# Reading the surface of an SMI1/KNR4 protein with a minibinder

The surface our binder covers spans several strands, a helical stretch and the loops around them, mixing aromatic and aliphatic side chains with acidic ones. It belongs to an SMI1/KNR4 family protein from Oscillospiraceae, and the binder is a helical miniprotein of 81 residues.

Target sequence: MIEMKIKSFKKLTDEQIKKIENRIHVKLPEDYREFLKSTGGGVVEKDETNRIMLKTIGREIVLDVLYGDDENNESGNIMFWMKQFEGEMLENSIIIGDDLFQGFLVMVCDGVNKGIYYWDDSYNFESSNDENNMYWIADSFEQLFKHLTE

Starting binder: MERYERIREALRKVIDDEEVIEEVIAIIVEAAEREKGKLSDESLEKLRRVLEENGYYDEDMERRFNVRFQKLFLYYKFLAQ

In silico complex, binder last:
């Protein structure tokens, strides 16, 4: 397992994960489920800042935060952001983290578009509009970490 | 290294006045000392007033500013110290 340095939040329990799955009506992929149980979310340490190239537009983003579920840490919680964007999310998708000033990382958990995407919710890129503001990063959560250590 | 540099970089995307940026940071830092899991509505209102007084406020962009402020609050509280 390739490890990114994270100042972690609280680890999630199976019960917390089930509540998330019930709210979003989809089962979380096993690799992401294991991350939430073993690490929780967290803030990526600066000297381990990961950069991701969005191949389709030649832009770089930074993974700064991965969300979890910690009652003491509401703005770091998956469901805090899912509630804020209720009705705006793709089917079977979940907000899993962010790049501080540009957008969110979103996982589509099932279906033909399953994968991890960068959501440019603030239209920072010239290519972004109401119909096209999601940019593929990886096929899975585990694959995301492989690409981040490059 | 300047611990606010990532935060300033984020704010410069939408604010070009450095004095306004420092005022926003001061509000976030103060909020982090007394608020726990997220910025309160009171702190978000203070930030909105700073933006409005300096010509950066736009009702259509209010959600986007509040999203940025919540992200910056979390980041500051856990990593920037």
């Amino acid at each position: 397992m390739i490890e990114m340095k994270i100042k972690s939040f609280k680890k999630l329990t199976d019960e917390q994960i089930k509540k998330i799955e019930n709210r979003i009506h989809v089962k979380l992929p096993e690799d992401y489920r294991e991350f939430l149980k073993s690490t929780g979310g967290g803030v990526v340490e600066k000297d381990e800042t990961n950069r991701i190239m969005l191949k389709t537009i030649g832009r770089e983003i930074v993974l700064d935060v991965l969300y979890g579920d910690d009652e003491n840490n509401e703005s770091g919680n998956i469901m805090f952001w899912m509630k804020q964007f209720e009705g705006e999310m793709l089917e079977n998708s979940i907000i899993i983290g962010d790049d501080l000033f540009q957008g969110f990382l979103v996982m589509v958990c099932d279906g033909v578009n399953k994968g991890i995407y960068y959501w440019d919710d603030s239209y920072n890129f010239e290519s972004s509009n109401d119909e096209n503001n999601m940019y593929w990063i990886a096929d899975s959560f585990e694959q995301l970490f492989k690409h981040l250590t490059e | 290294m300047e611990r606010y540099e990532r935060i300033r970089e984020a704010l410069r995307k939408v604010i070009d006045d450095e004095e306004v940026i420092e005022e926003v940071i001061a509000i976030i830092v103060e909020a982090a000392e007394r608020e726990k899991g997220k910025l309160s509505d009171e702190s978000l209102e203070k930030l909105r007033r700073v933006l409005e007084e300096n010509g950066y406020y736009d009702e259509d962009m209010e959600r986007r500013f509040n999203v940025r402020f919540q992200k910056l609050f979390l980041y500051y509280k856990f990593l920037a110290q």

All structures here are computed, and the effect of each change is inferred from a predicted interface rather than measured. Each mutant is built on the best design so far, the incumbent, and compared with it.

## 1. L74->K

Binder L74, in helix 4, rests against target F9, V65, S75 and G76. In which direction does L74->K move predicted binding?

Result: Downward. The lysine forms a salt bridge with target D98 and reaches Y67, but leaves F9. The ion pair probably cannot repay the cost of putting a charge in a partly hydrophobic site.

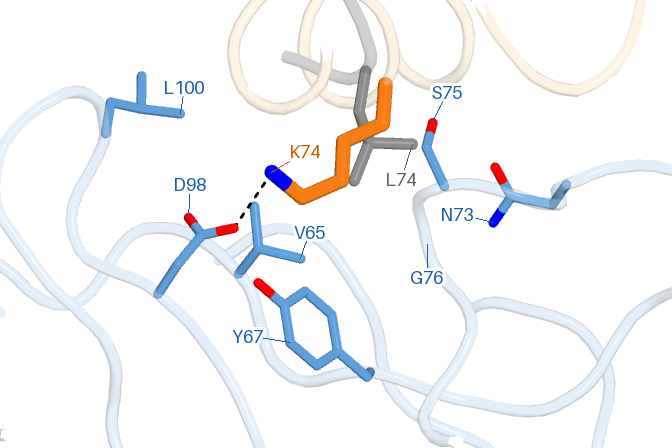
Binder L74->K near target V65, Y67 and D98, with the old side chain gray, the new one orange and target residues blue. In every panel, a dashed line is a polar contact in that particular model; a bond that most other predictions lack is treated as absent in the text.

## 2. Q70->E/K71->Y/L79->E

In binder helix 4, Q70 lies on target F80 and W81. Binder K71 touches target W81, D98, L100 and F104 and hydrogen-bonds to the G103 backbone, while binder L79 meets target K7, V43 and E45. Tighter or looser binding after all three change?

Result: Much looser, by prediction. No reliable pose emerges, so there are no new contacts to read, and this mutant alone cannot tell us which change is responsible.

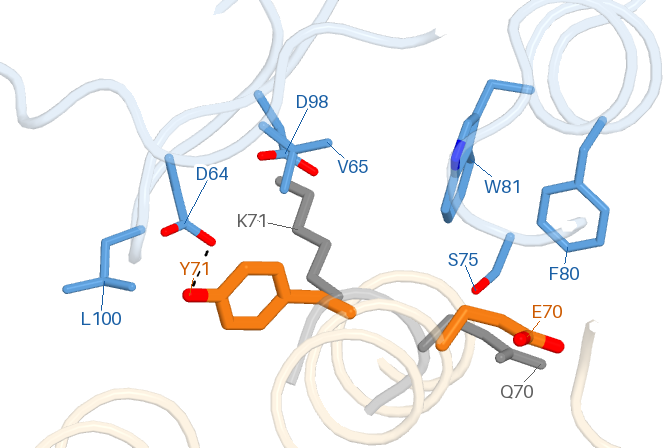
Binder Q70->E/K71->Y near target F80, W81, D98 and L100.

## 3. L79->E

Now take L79->E alone, replacing the leucine beside target K7, V43 and E45. Is this mutant a poorer binder than the incumbent?

Result: No, it is predicted to be equivalent, and leucine stays. The glutamate keeps V43 and gains a salt bridge and backbone hydrogen bond with K7, perhaps offsetting lost packing. Suspicion for mutant 2 therefore falls on binder positions 70 and 71.

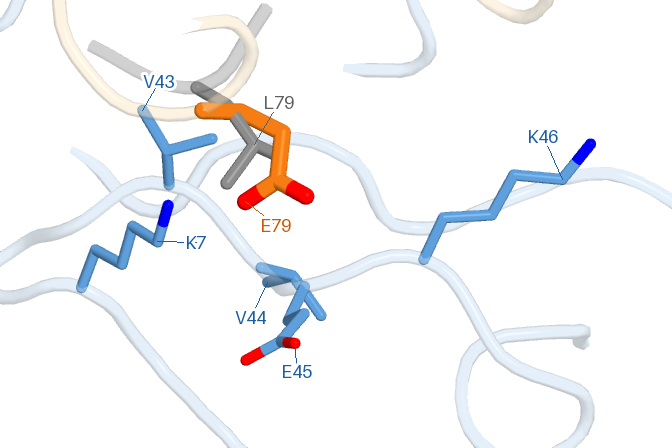
Binder L79->E near target K7, V43 and E45.

## 4. F78->L

Binder F78, late in helix 4, contacts target F9, V43 and N73. Imagine a version differing only by F78->L. How would its affinity compare?

Result: Predicted affinity is roughly unchanged, and the incumbent stays. Leucine keeps target F9 and V43, trades N73 for G42 and makes a backbone hydrogen bond to K7. An aromatic ring seems dispensable here.

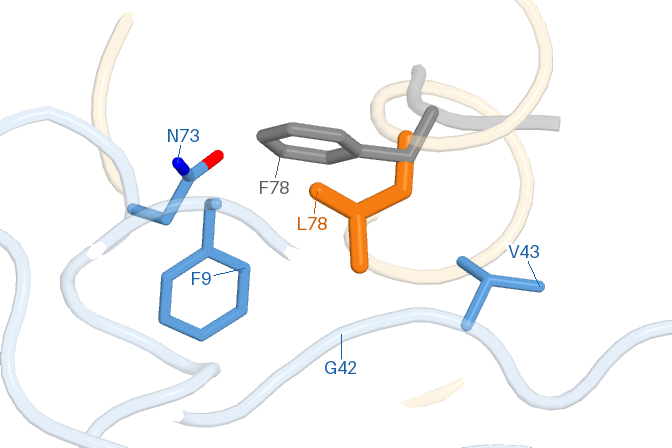
Binder F78->L near target F9, G42, V43 and N73.

## 5. G37->H

Binder G37 sits in a loop, its backbone hydrogen-bonded to the backbones of target E74 and S75. Does G37->H tend to improve binding or spoil it?

Result: It is predicted to spoil it. Histidine bonds to the target E71 backbone and touches N72, but the original bonds disappear. A side chain probably keeps the two loops from lying so close.

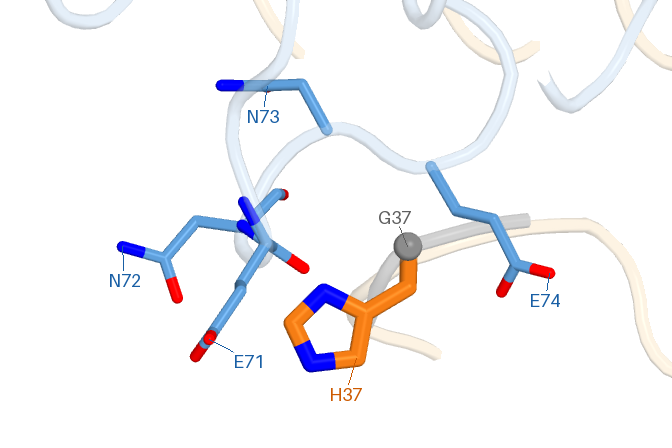
Binder G37->H near target E71, N72 and E74.

## 6. R6->K/V67->I

Binder R6, in helix 1, forms salt bridges with target D64 and D99 and touches V62 and L100. Binder V67, in helix 4, sits on target W81 and F104. Which way does binding move with R6->K/V67->I?

Result: Upward in the prediction, and both changes enter the incumbent. Lysine keeps only target D64 and L100, while isoleucine adds F85. Fuller packing against the aromatic cluster is a plausible reason, although neither change is tested alone.

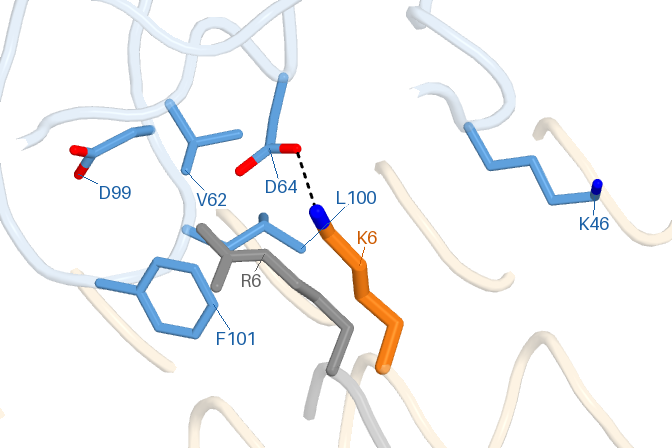
Binder R6->K near target V62, D64, D99 and L100.

## 7. R63->H/Y75->L

In binder helix 4, R63 pairs with target E88, lies on F85 and bonds to the Q84 backbone. Binder Y75 covers target V43 and L100. Tighter or looser after R63->H/Y75->L?

Result: Far looser, as modelled. Histidine abandons the arginine's partners for target D121 and S122, whereas leucine retains the tyrosine's. The lost salt bridge is the visible suspect, but the smaller side chain at binder position 75 may also cost something.

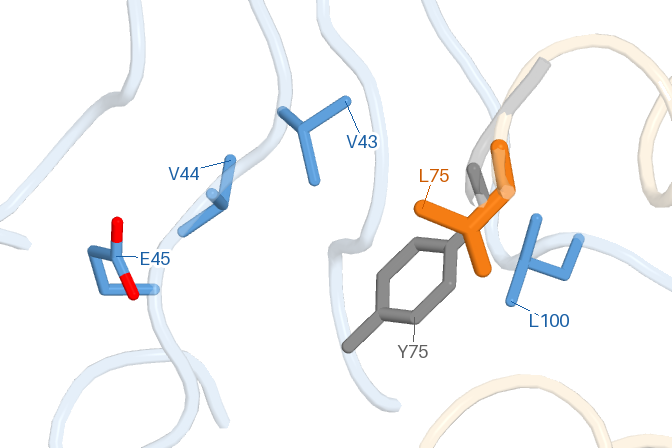
Binder Y75->L near target V43 and L100.

## 8. L74->P

Binder L74 now touches target F9, V65, N73, S75 and G76. Is the L74->P mutant a poorer binder than the incumbent?

Result: Yes, it is predicted to be poorer. Proline reaches only target S75 and G76, leaving the hydrophobic partners behind. It also lacks a backbone amide hydrogen and may strain helix 4.

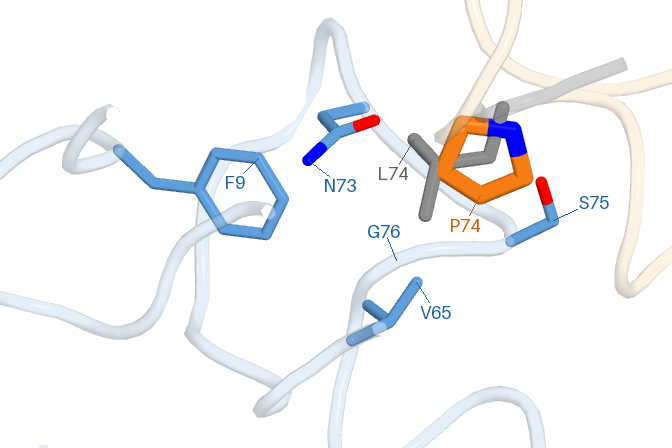
Binder L74->P near target F9, V65, S75 and G76.

## 9. A10->K/R68->Y/L74->T

Binder A10, in helix 1, touches target F101. In helix 4, binder R68 hydrogen-bonds to target Q102 and the F101 backbone, and binder L74 occupies the site by target F9 and V65. How would affinity compare with all three replaced?

Result: Predicted affinity is lower. Lysine gains a salt bridge with target D64, tyrosine leans on F101 without the arginine's hydrogen bonds, and threonine bonds to S75 and G76. Losing the leucine's packing would fit mutants 1 and 8, though the blame cannot be divided.

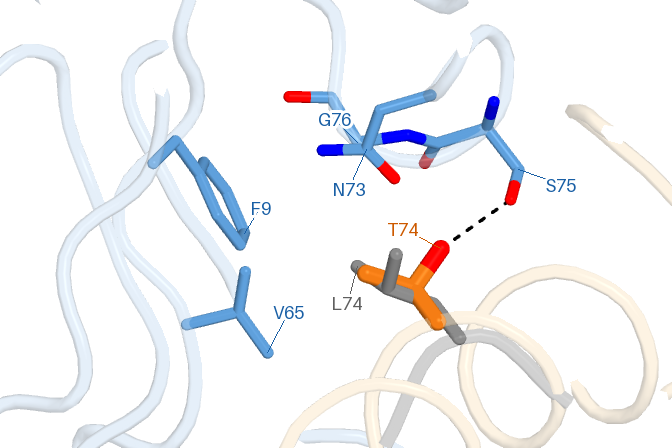
Binder L74->T near target F9, V65, S75 and G76.

## 10. K36->T/I67->V/Q81->E

Binder loop residue K36 hydrogen-bonds to target N72, binder I67 sits on target W81, F85 and F104, and the binder's terminal Q81 makes a backbone bond to target K7. Does K36->T/I67->V/Q81->E help or harm binding?

Result: It harms predicted binding greatly. Threonine finds no lasting partner, and glutamate only grazes target K7. Valine still touches the same aromatics, so the lost polar contacts may matter, as may looser packing at binder position 67.

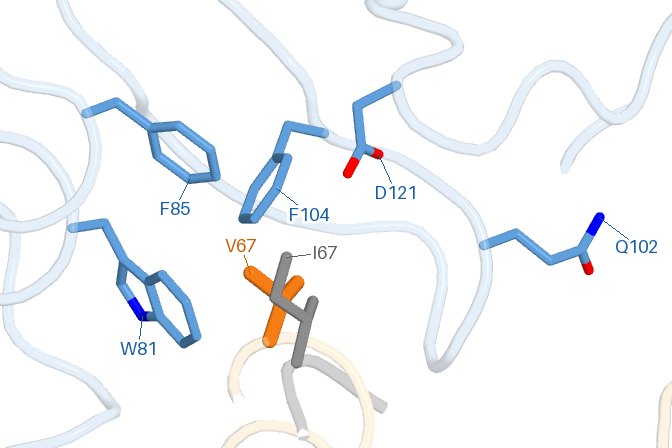
Binder I67->V near target W81, F85 and F104.

## 11. F78->V

Binder F78 now contacts target K7, S8, F9, V43 and N73, with a backbone hydrogen bond to K7. In which direction does F78->V move binding?

Result: Predicted binding improves, and valine joins the incumbent. It keeps only target K7 and V43, including the backbone bond. The contacts do not explain the gain; perhaps a compact side chain lets the helix end settle more easily.

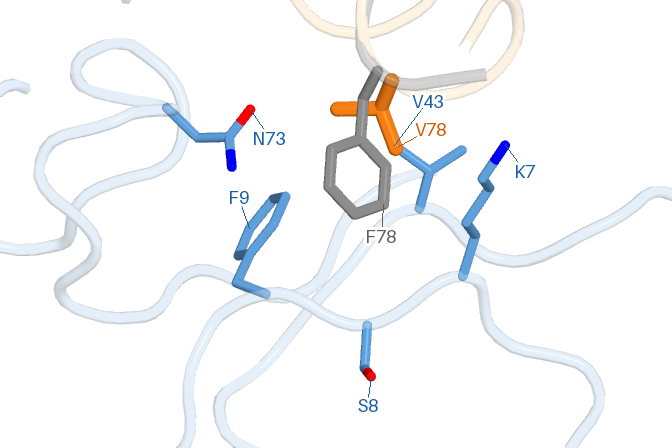
Binder F78->V near target K7, F9, V43 and N73.

## 12. R3->Y/E9->Q/E19->K

Binder R3 and E9 lie in helix 1 and E19 in helix 2, none in steady contact with the target. Tighter or looser after R3->Y/E9->Q/E19->K?

Result: Tighter, by prediction, and all three are carried forward. Only the glutamine touches the target, at F101, while binder E2 gains contact with target K46. Removing negative charge may suit this acidic target, but no single change can claim the credit.

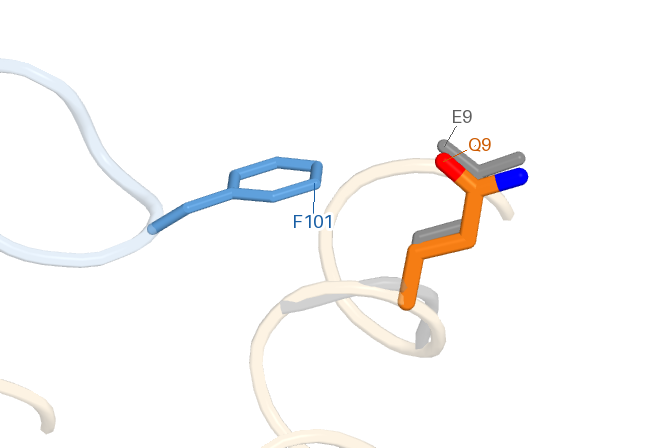
Binder E9->Q beside target F101.

## 13. E2->A/G37->L

Binder E2, early in helix 1, touches target K46, and binder G37 makes its backbone bonds to target E74 and S75. Is E2->A/G37->L a poorer binder than the incumbent?

Result: Yes, far poorer in the model. Alanine loses target K46, and leucine touches N72 without the glycine's bonds. The loop disruption echoes mutant 5, though the alanine may contribute.

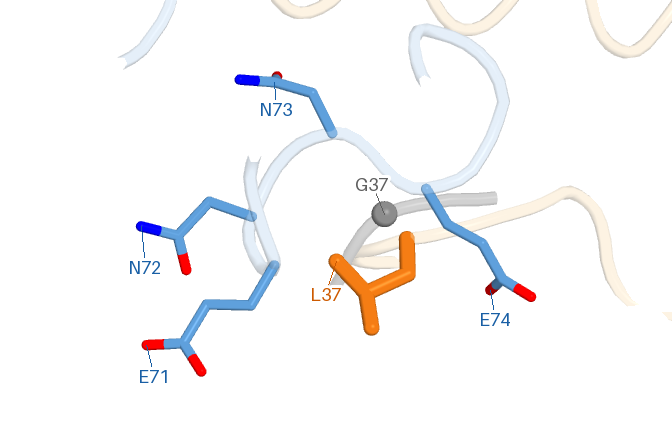
Binder G37->L near target E71, N72 and E74.

## 14. G37->R

Imagine changing only binder G37, the glycine bonded to target E74 and S75, to arginine. How would affinity compare?

Result: Expected affinity is much lower. Arginine keeps the backbone bond to target E74 and adds a salt bridge to it, yet loses S75. Even a complementary charge apparently cannot replace the close fit that glycine allows.

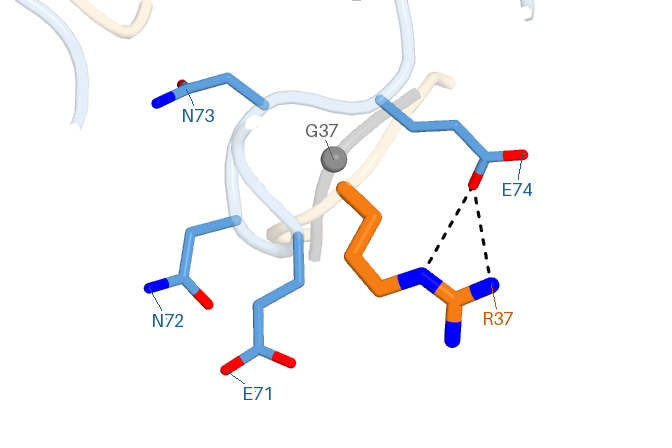
Binder G37->R near target N72, N73 and E74.

## 15. V78->Y

Binder V78 rests on target K7 and V43, with a backbone bond to K7. Does V78->Y tend to improve binding or spoil it?

Result: It is predicted to spoil it. Tyrosine keeps those contacts, adds target S8, F9 and N73, and bonds to the S8 backbone. As with phenylalanine, wider contact brings no advantage over valine, possibly because bulk crowds the helix end.

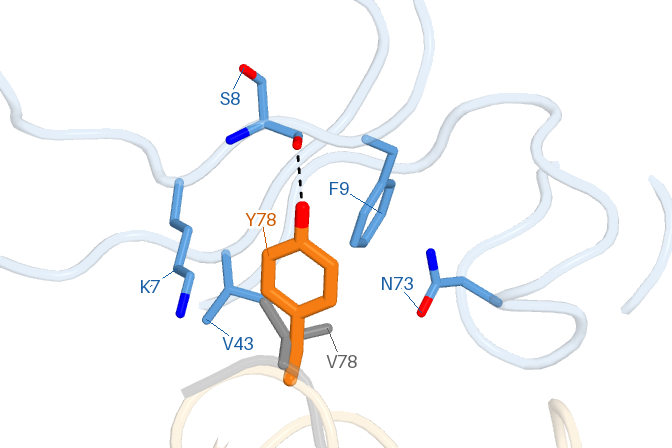
Binder V78->Y near target K7, S8, F9 and V43.

## 16. R64->Q/L74->P

In binder helix 4, R64 touches target S122, and L74 contacts target F9, V43, V65, N73, S75 and G76. Which way does binding move with R64->Q/L74->P?

Result: Sharply downward, as computed. Glutamine keeps target S122, while proline again retains only S75 and G76. Proline alone hurts in mutant 8, but that incumbent differs, so the steeper fall cannot be pinned on glutamine.

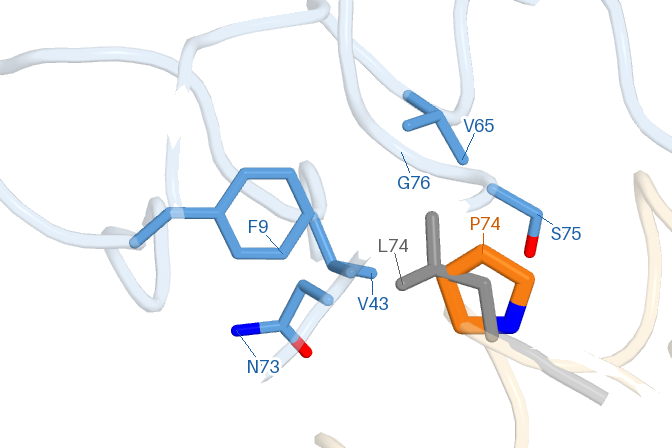
Binder L74->P near target F9, V43, V65, S75 and G76.

## 17. K6->I/Q9->W

In binder helix 1, K6 pairs with target D64 and touches L100 and F101, while binder Q9 also meets target F101. Tighter or looser after K6->I/Q9->W?

Result: Predicted binding is much looser. Isoleucine touches only target K46, and tryptophan stays on F101. Losing the D64 salt bridge is a likely cost, although the bulky tryptophan could also shift helix 1.

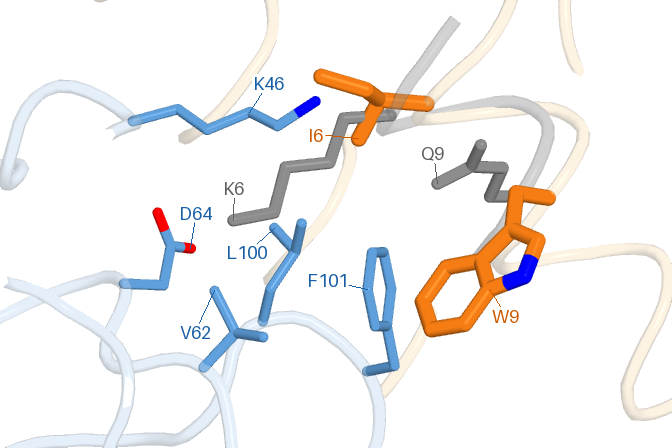
Binder K6->I/Q9->W near target K46, D64, L100 and F101.

## What this target wants

The overall best is mutant 12, which carries R3->Y/R6->K/E9->Q/E19->K/V67->I/F78->V. It has a confidently modelled interface and is predicted to bind far better than the starting design.

Best binder: MEYYEKIRQALRKVIDDEKVIEEVIAIIVEAAEREKGKLSDESLEKLRRVLEENGYYDEDMERRFNIRFQKLFLYYKVLAQ

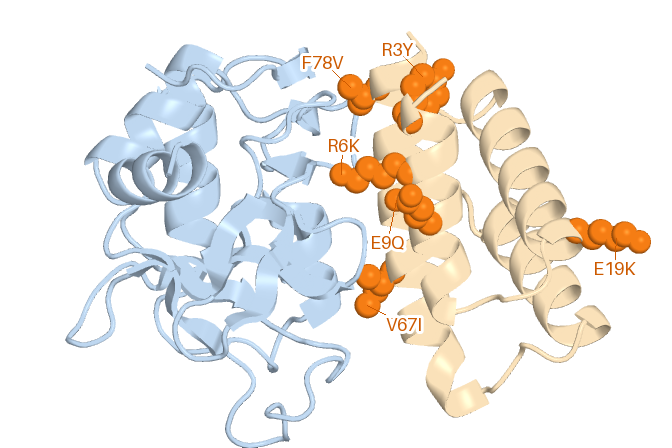
The whole final complex, with the target pale blue, the binder pale orange and side chains that differ from the start as orange spheres.

Helix 4 carries most of the interface. The predictions favor leucine at binder position 74, against target F9 and V65, and a compact valine at 78, beside target K7 and V43. Binder position 79 accepts leucine or glutamate. In the binder's loop, they favor glycine at 37, bonded to the backbones of target E74 and S75.

Evidence from grouped changes is less certain. It favors binder I67 on target W81, F85 and F104, binder K6 paired with target D64, and binder R63 paired with target E88. It also supports keeping binder Q70, K71 and Y75, and taking Y3, Q9 and K19 as a set.

The predictions argue against a side chain at binder position 37, lysine or proline at 74, and an aromatic ring at 78. On this surface, an added salt bridge or wider contact is not expected to pay when it displaces snug hydrophobic packing or a close backbone fit.